# Reading a nanobody interface on a DUF2283 protein

A tyrosine on a β-strand sits at the center of this site, with other strands around it and a lysine- and arginine-bearing loop alongside. The target is a DUF2283 domain-containing protein from Flavobacteriales, possibly one domain of it, and the binder is a nanobody. All structures here are predictions, and every change in binding is computed from them rather than measured.

Target sequence: MHQKINNIRLKISEDNSAVGYIYLENTEDKQERKVSKMIALSDVVNDYRGVPVYLDFNKDGHLMGIEIVG

Starting nanobody: QVKLEESGGGSVQTGGSLRLTCAASGRTSDILLMGWFRQAPGKEREFVSGIDDDGTSIGYADSVKGRFTISRDNAKNTVDLQMNSLKPEDTAIYYCAATDFYHPRMKPYLFEYWGQGTQVTVSS

The predicted pose of the binder on its target:
């Protein structure tokens, strides 16, 4: 049986359906729900050829979300 | 769970001033950021100004910097936007917005709660 992760949310931009955010946040700690560092996928993957993607981290290095900018 | 109510909109001539107030009610203890967006006819909703829950991080769109001032009153759960030196280009529906998840990009899709909007009209 596969375990479902209940905290994952997708929010799609009302103005552009190719733009969205995947929330991976699962903490009740208010201070952990602050993004302080964003890493573009294109900076990590040589010759990246996809839509712009950002990996968003809090100050403790937890991946809080993924921004997809189509 | 969070309700936002705007007030203070109206009509003013170029060079005039208006003060908008957003009152938050409900489950407000989790809010990390409150702010203002605006939307002119035929345009996308754009960020105007935001302020975090303790008032130490404040942001403004370049088009309003130096003319608009955001402030918050923690006892009243309100956020105010003082708009000075208004221009016809500031004409829009102004929306209060809030989020329990802080992101520095200030995009509308990163805000969970929205007011109904208040019209600001700046005539020549």
């Amino acid at each position: 049986m596969h375990q479902k992760i209940n905290n994952i949310r997708l929010k799609i931009s009302e103005d552009n359906s190719a733009v969205g955010y995947i929330y991976l946040e699962n903490t009740e700690d208010k201070q952990e729900r602050k993004v302080s560092k964003m890493i573009a996928l294109s900076d990590v993957v040589n010759d990246y050829r996809g839509v712009p993607v950002y990996l968003d981290f809090n100050k403790d290095g937890h991946l809080m979300g993924i921004e997809i900018v189509g | 769970q969070v309700k936002l109510e705007e007030s203070g909109g109206g009509s003013v001539q170029t060079g005039g001033s208006l003060r908008l107030t957003c009152a938050a009610s409900g489950r407000t203890s989790d809010i990390l950021l409150m702010g203002w967006f605006r939307q002119a006819p035929g345009k996308e909703r754009e960020f105007v100004s935001g302020i975090d829950d303790d008032g130490t991080s404040i942001g403004y769109a370049d088009s309003v910097k130096g003319r608009f001032t955001i402030s918050r009153d923690n006892a009243k759960n309100t956020v105010d936007l003082q708009m000075n030196s208004l221009k016809p280009e500031d004409t829009a529906i102004y929306y209060c917005a809030a989020t329990d998840f802080y992101h520095p990009r200030m995009k509308p899709y990163l805000f969970e709660y929205w007011g109904q909007g208040t019209q600001v009209t700046v005539s020549s």

Numbering is sequential along each chain, and substitutions are always in the nanobody. Initially, its CDR3 surrounds the central tyrosine, target Y21, while CDR1 and CDR2 touch the target loop. Each candidate is compared with the working design, the best so far, and its substitutions carry forward only if it ranks better.

## CDR3 across the strands

How does I58→L/Y109→H compare with the start? It ranks worse. In CDR3, histidine keeps tyrosine's hydrogen bond to target E67 and its packing on S13 and V19, but loses Y21. Position 58, in CDR2, has no stable contact either way, so the smaller ring is the likelier cause.

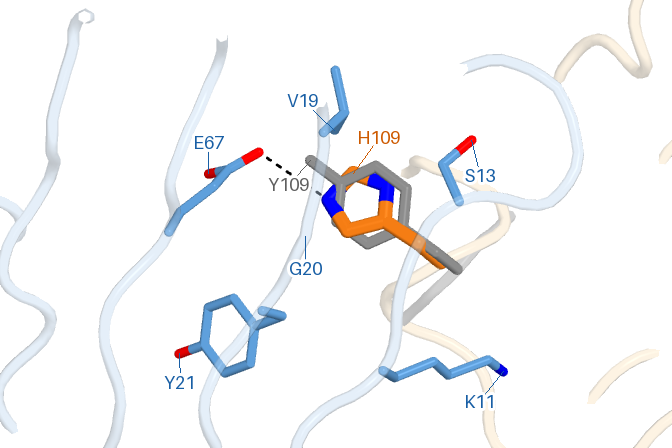
Y109→H near target S13, V19, Y21 and E67, with the old side chain gray, the new one orange and target residues blue. In every panel, a dashed line is a polar contact in that particular model; the discussion ignores those that don't recur across predictions.

What does Y109→F/F111→Y do? The predicted effect is negative. Without a hydroxyl, F109 loses the bond to target E67, and it leaves Y21 while gaining K11 and G20. Position 111 gives up its backbone hydrogen bond to target K11. Either change could be responsible.

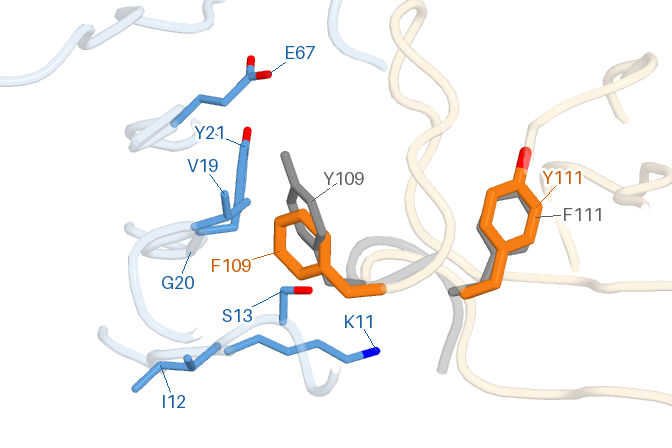
Y109→F/F111→Y near target K11, Y21 and E67.

What about H103→L/R105→W? The pair is computed to be unfavorable. H103 packs on target Y21, V35 and M38 and hydrogen-bonds to D56, while R105 forms a salt bridge with target E67. The hydrophobic replacements cannot reproduce those polar bonds, though their placement is too uncertain to interpret.

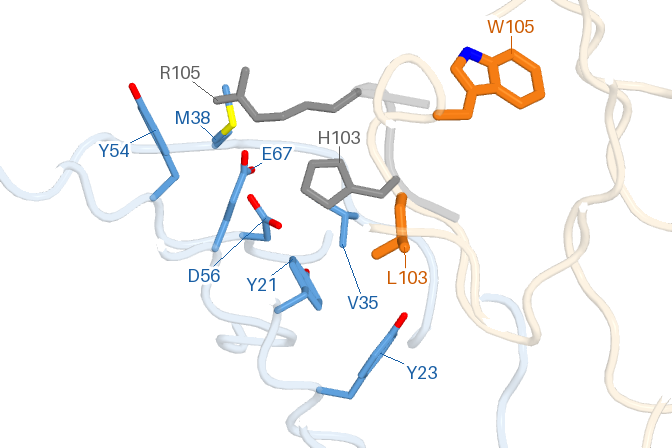
H103→L/R105→W near target Y21, M38, D56 and E67.

And R105→V alone? The ranking is essentially unchanged. Valine still touches target M38 but loses Y54 and the E67 salt bridge. Exposed charge pairs compete with water, which may explain why this one is dispensable here.

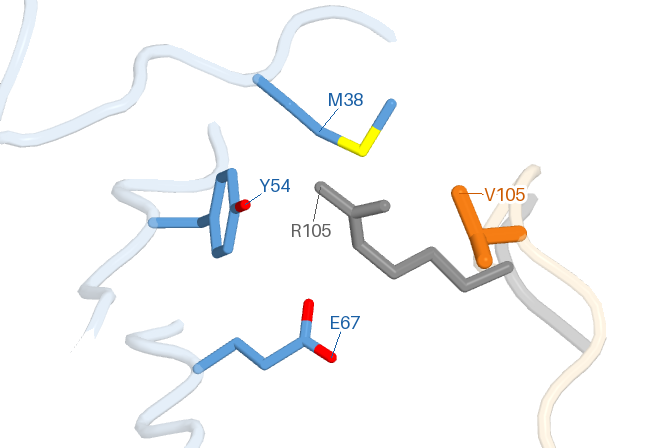
R105→V near target M38, Y54 and E67.

## CDR3 beside the target loop

How does F101→Y/Y102→V fare? It is a better predicted binder and becomes the working design. Y101 stays against target Y21, Y23, R33 and V35, and trades packing on M64 for a hydrogen bond to its backbone. V102 preserves the main-chain pairing with target R33 and V35, which needs no ring. Nanobody D53 and D54 also gain salt bridges to target K34. Neither substitution can take sole credit.

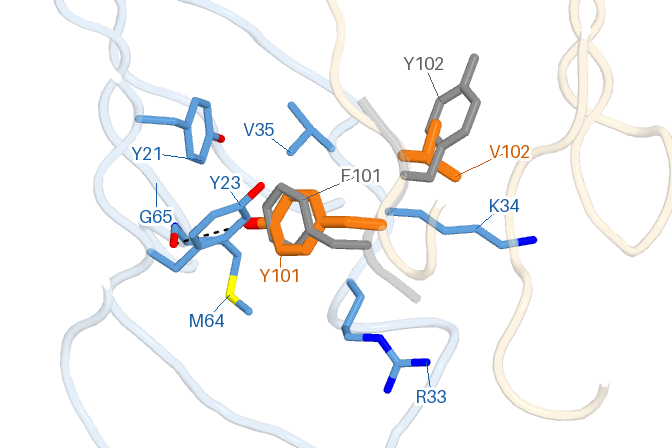
F101→Y/Y102→V near target Y21, Y23, R33, V35 and M64.

## CDR2 and the end of CDR3

What follows from D53→R/Y109→H? The predicted effect is strongly negative. Arginine removes a CDR2 salt bridge and brings positive charge toward target K34. H109 still bonds to target E67 but loses K11, V19 and G20. Both losses plausibly contribute.

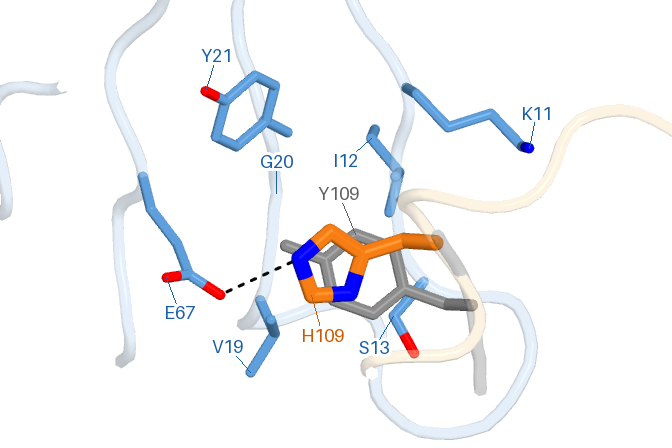
Y109→H near target K11, V19, G20, Y21 and E67.

Where does E112→R rank? It ranks worse. The glutamate pairs with target K11, whereas arginine finds target E25 but lies close to the positive R9 and R33. The nanobody shifts and loses CDR1 contacts, suggesting that repulsion outweighs the new salt bridge.

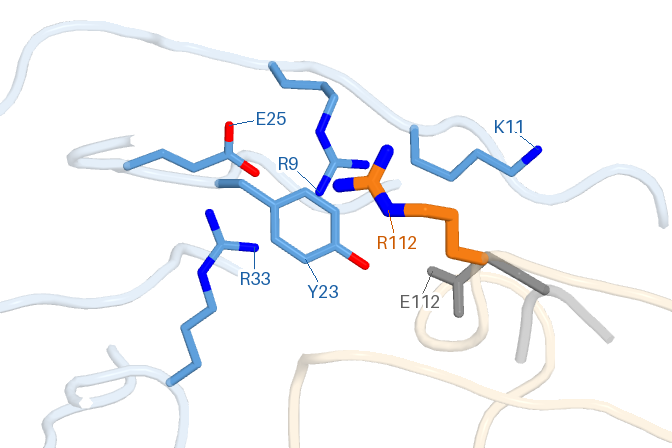
E112→R near target R9, K11, E25 and R33.

How does L110→F/F111→L turn out? It is computed to be unfavorable. F110 packs on target Y21 as leucine does, and L111 gains a backbone hydrogen bond to target K11. These local contacts do not explain the decline, although the CDR2 salt bridges to target K34 disappear.

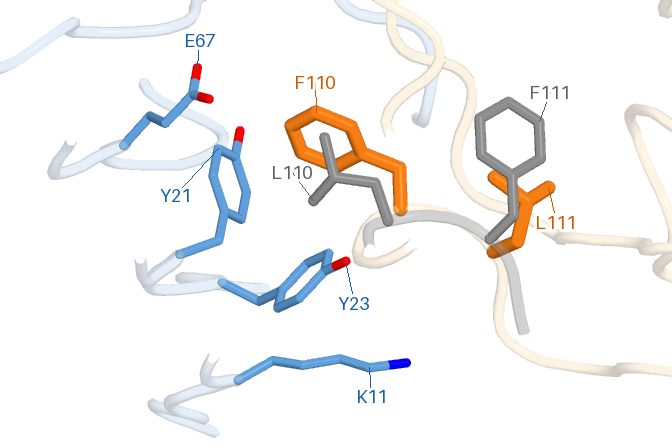
L110→F/F111→L near target K11 and Y21.

What happens with D53→E/Y109→A/L110→Y? This candidate is a far poorer predicted binder. It has no reliably modelled position on the target. Alanine cannot cover target S13, V19, G20 and Y21 as Y109 does, a plausible cause, but the longer acid at 53 and the ring at 110 may also matter.

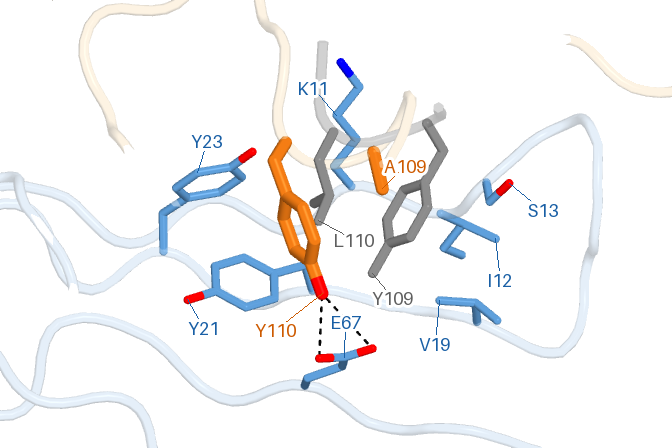
Y109→A/L110→Y near target S13, V19, Y21 and E67.

And with Y101→W/L110→V/F111→Y? The ranking is far worse. Tryptophan reaches target E25 but leaves Y21 and V35 and loses the hydrogen bond to M64. The shorter V110 also leaves Y21, while position 111 only grazes target K11, as before. Uncovering Y21 may account for the drop.

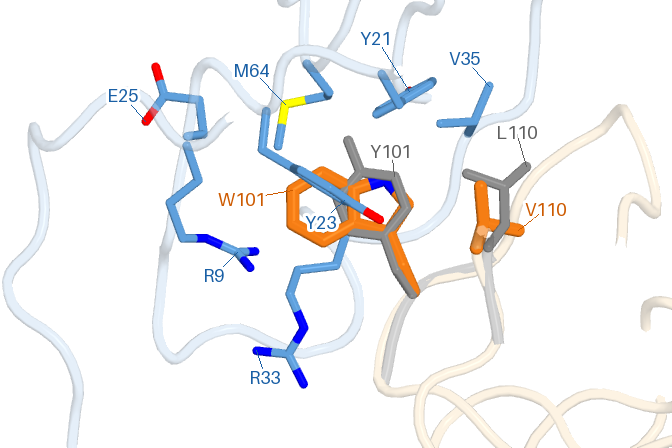
Y101→W/L110→V near target Y21, Y23, E25, V35 and M64.

## Around the rim

What is the effect of S29→Y/P104→L/R105→V? The prediction hardly moves. In CDR1, Y29 adds packing on target K30. L104 keeps target V35 but exchanges M38 and D56 for S36 and K37, and V105 again retains only M38. Gains and losses may cancel.

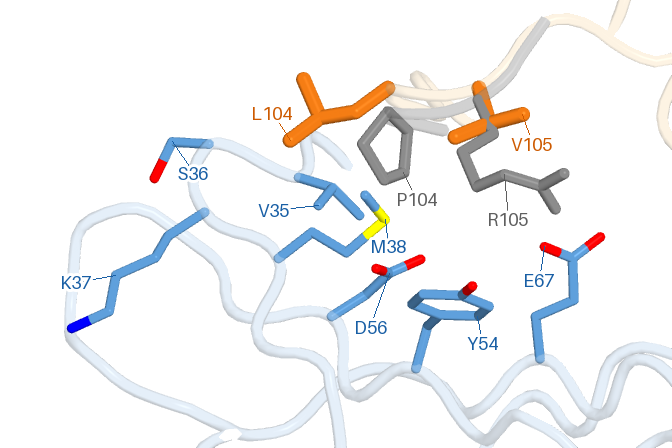
P104→L/R105→V near target V35, K37, M38 and E67.

How does D52→E compare? Its predicted effect is negative. Glutamate keeps the salt bridge to target K34, but nanobody D53 and D54 lose theirs. The extra methylene may disturb how this acidic stretch of CDR2 meets the lysine.

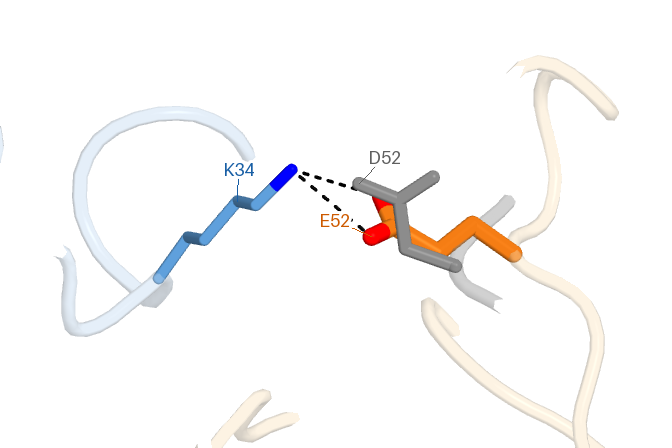
D52→E beside target K34.

What does S29→G/D30→S/Y109→F bring? It ranks about level. G29 keeps a backbone hydrogen bond to target K30, and S30 makes one to target R33. F109 loses its hydrogen bonds and target Y21 but packs along K11, I12, S13, V19 and G20. The hydroxyl may be dispensable, unless the CDR1 changes mask its loss.

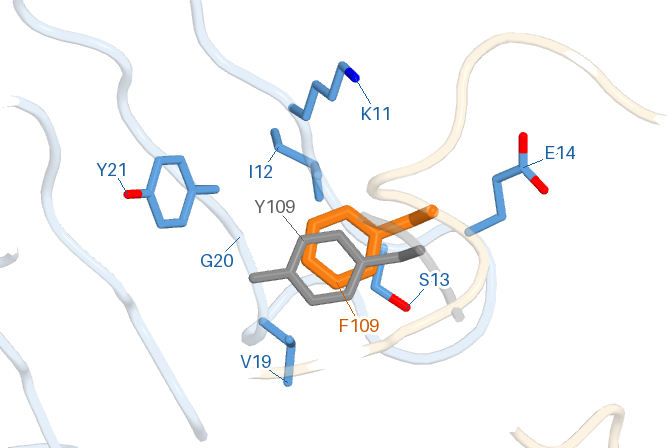
Y109→F near target K11, I12, S13, V19 and G20.

Does K107→R change the prediction? It is computed to be favorable and joins the working design. Lysine only brushes target E67, whereas arginine packs against it and forms a salt bridge. Its longer reach and flat guanidinium group probably suit this carboxylate better.

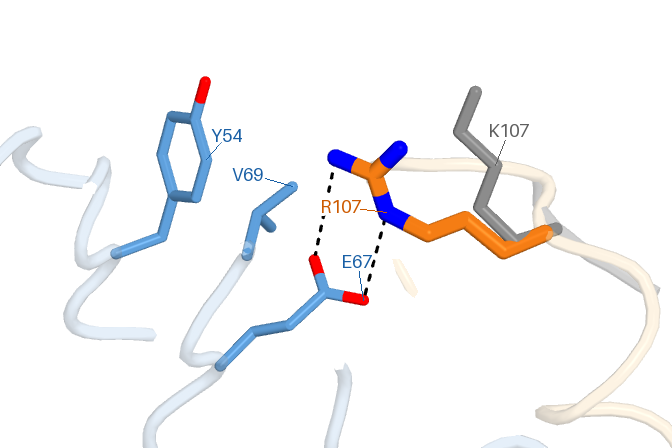
K107→R near target Y54, E67 and V69.

How does S29→N/D54→Y/I58→R fare? It ranks better, so all three substitutions are kept. Position 29 loses its backbone bond to target K30, nanobody position 54 loses its salt bridge to target K34, and none of the new residues touches the target consistently. The contacts leave this gain unexplained.

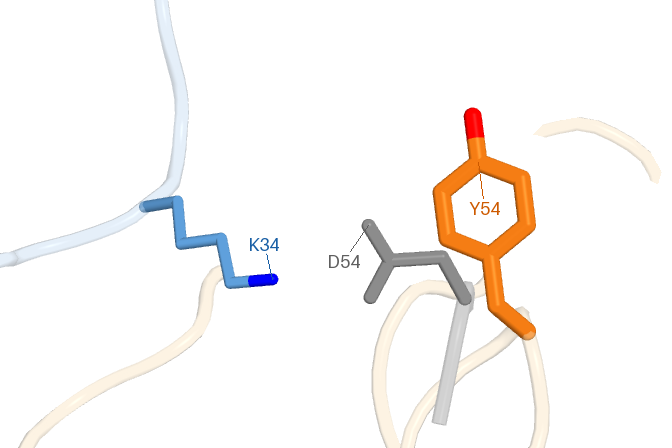
Nanobody D54→Y near target K34.

## The strand face and its charged borders

What comes of H103→K/Y109→V? The predicted effect is large and negative. K103 reproduces histidine's current packing on target Y21 and Y23 and its hydrogen bond to Y23. V109 loses target V19, Y21 and the bonds to G20 and E67, making the missing ring the likelier cause.

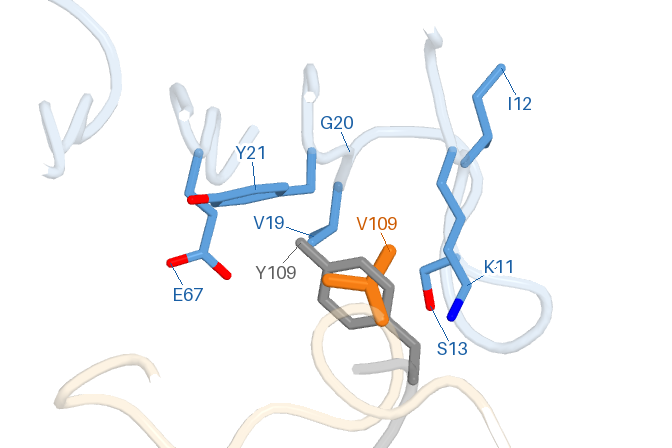
Y109→V near target V19, G20, Y21 and E67.

Does D30→E make a difference? The computed effect is neutral. The longer CDR1 acid forms a salt bridge with target R33, where aspartate has no lasting contact. Such a peripheral pair may barely repay the cost of shedding water.

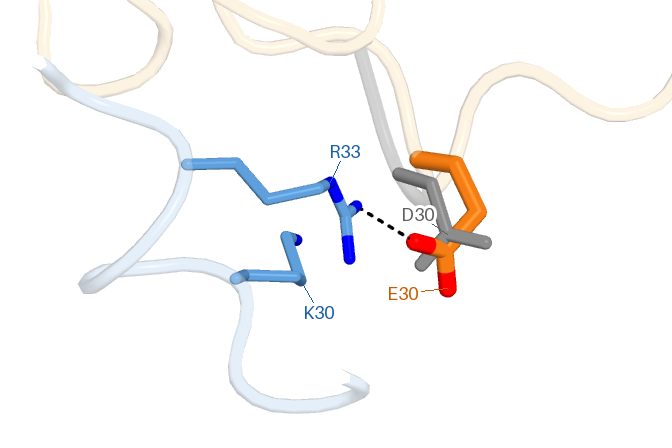
D30→E near target K30 and R33.

What about R105→K? It is a much poorer predicted binder. Arginine by now bridges both target D56 and E67; lysine keeps the packing on target M38 and Y54 but pairs with neither acid. Since valine is tolerated in earlier designs, either arginine has grown more important or an unpaired charge costs more than a neutral side chain.

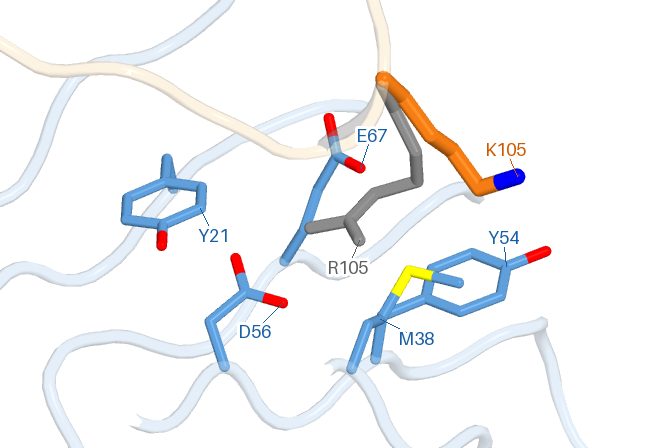
R105→K near target M38, Y54, D56 and E67.

How does Y101→S/R107→I/Y109→R rank? Far worse than the working design. The model cannot place it with confidence. It removes the ring against target Y23, R33 and M64, the charge at 107 that pairs with target E67, and the ring over target V19 and Y21, so no single cause can be assigned.

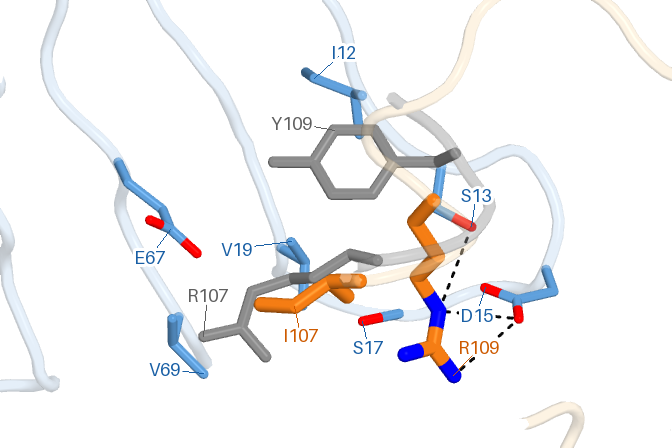
R107→I/Y109→R near target S13, V19 and E67.

## The resulting design

The best design carries S29→N/D54→Y/I58→R/F101→Y/Y102→V/K107→R. It ranks far better than the start, and its interface is predicted with confidence.

Final nanobody: QVKLEESGGGSVQTGGSLRLTCAASGRTNDILLMGWFRQAPGKEREFVSGIDDYGTSRGYADSVKGRFTISRDNAKNTVDLQMNSLKPEDTAIYYCAATDYVHPRMRPYLFEYWGQGTQVTVSS

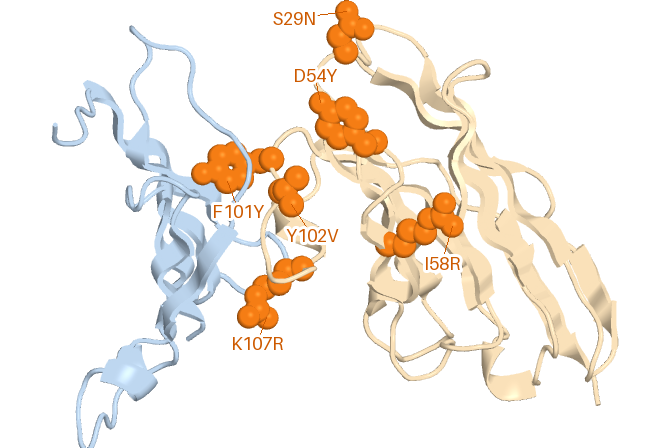
The whole final complex, with the target pale blue, the nanobody pale orange and side chains that differ from the start as orange spheres.

## What this target wants

The predictions favor an interface carried by CDR3, with aromatic rings at 101 and 109. Tyrosine at 101 lies against target Y23, R33 and M64. Tyrosine at 109 covers the stretch around target S13, V19 and Y21 and bonds to G20 and E67; phenylalanine there gives mixed results. Valine suffices at 102, whose backbone pairs with the target loop, while H103 and L110 pack on target Y21.

The acidic patch favors arginine: at 107 for target E67, and at 105 for D56 and E67, although valine at 105 is tolerated in earlier designs. CDR1 appears permissive, and an added salt bridge there brings no computed gain.

The predictions argue against lysine at 105, arginine at 112 and glutamate at 52. They also disfavor histidine, valine, alanine or arginine at 109, tryptophan or serine at 101, and replacing L110, though that evidence comes only from combined substitutions.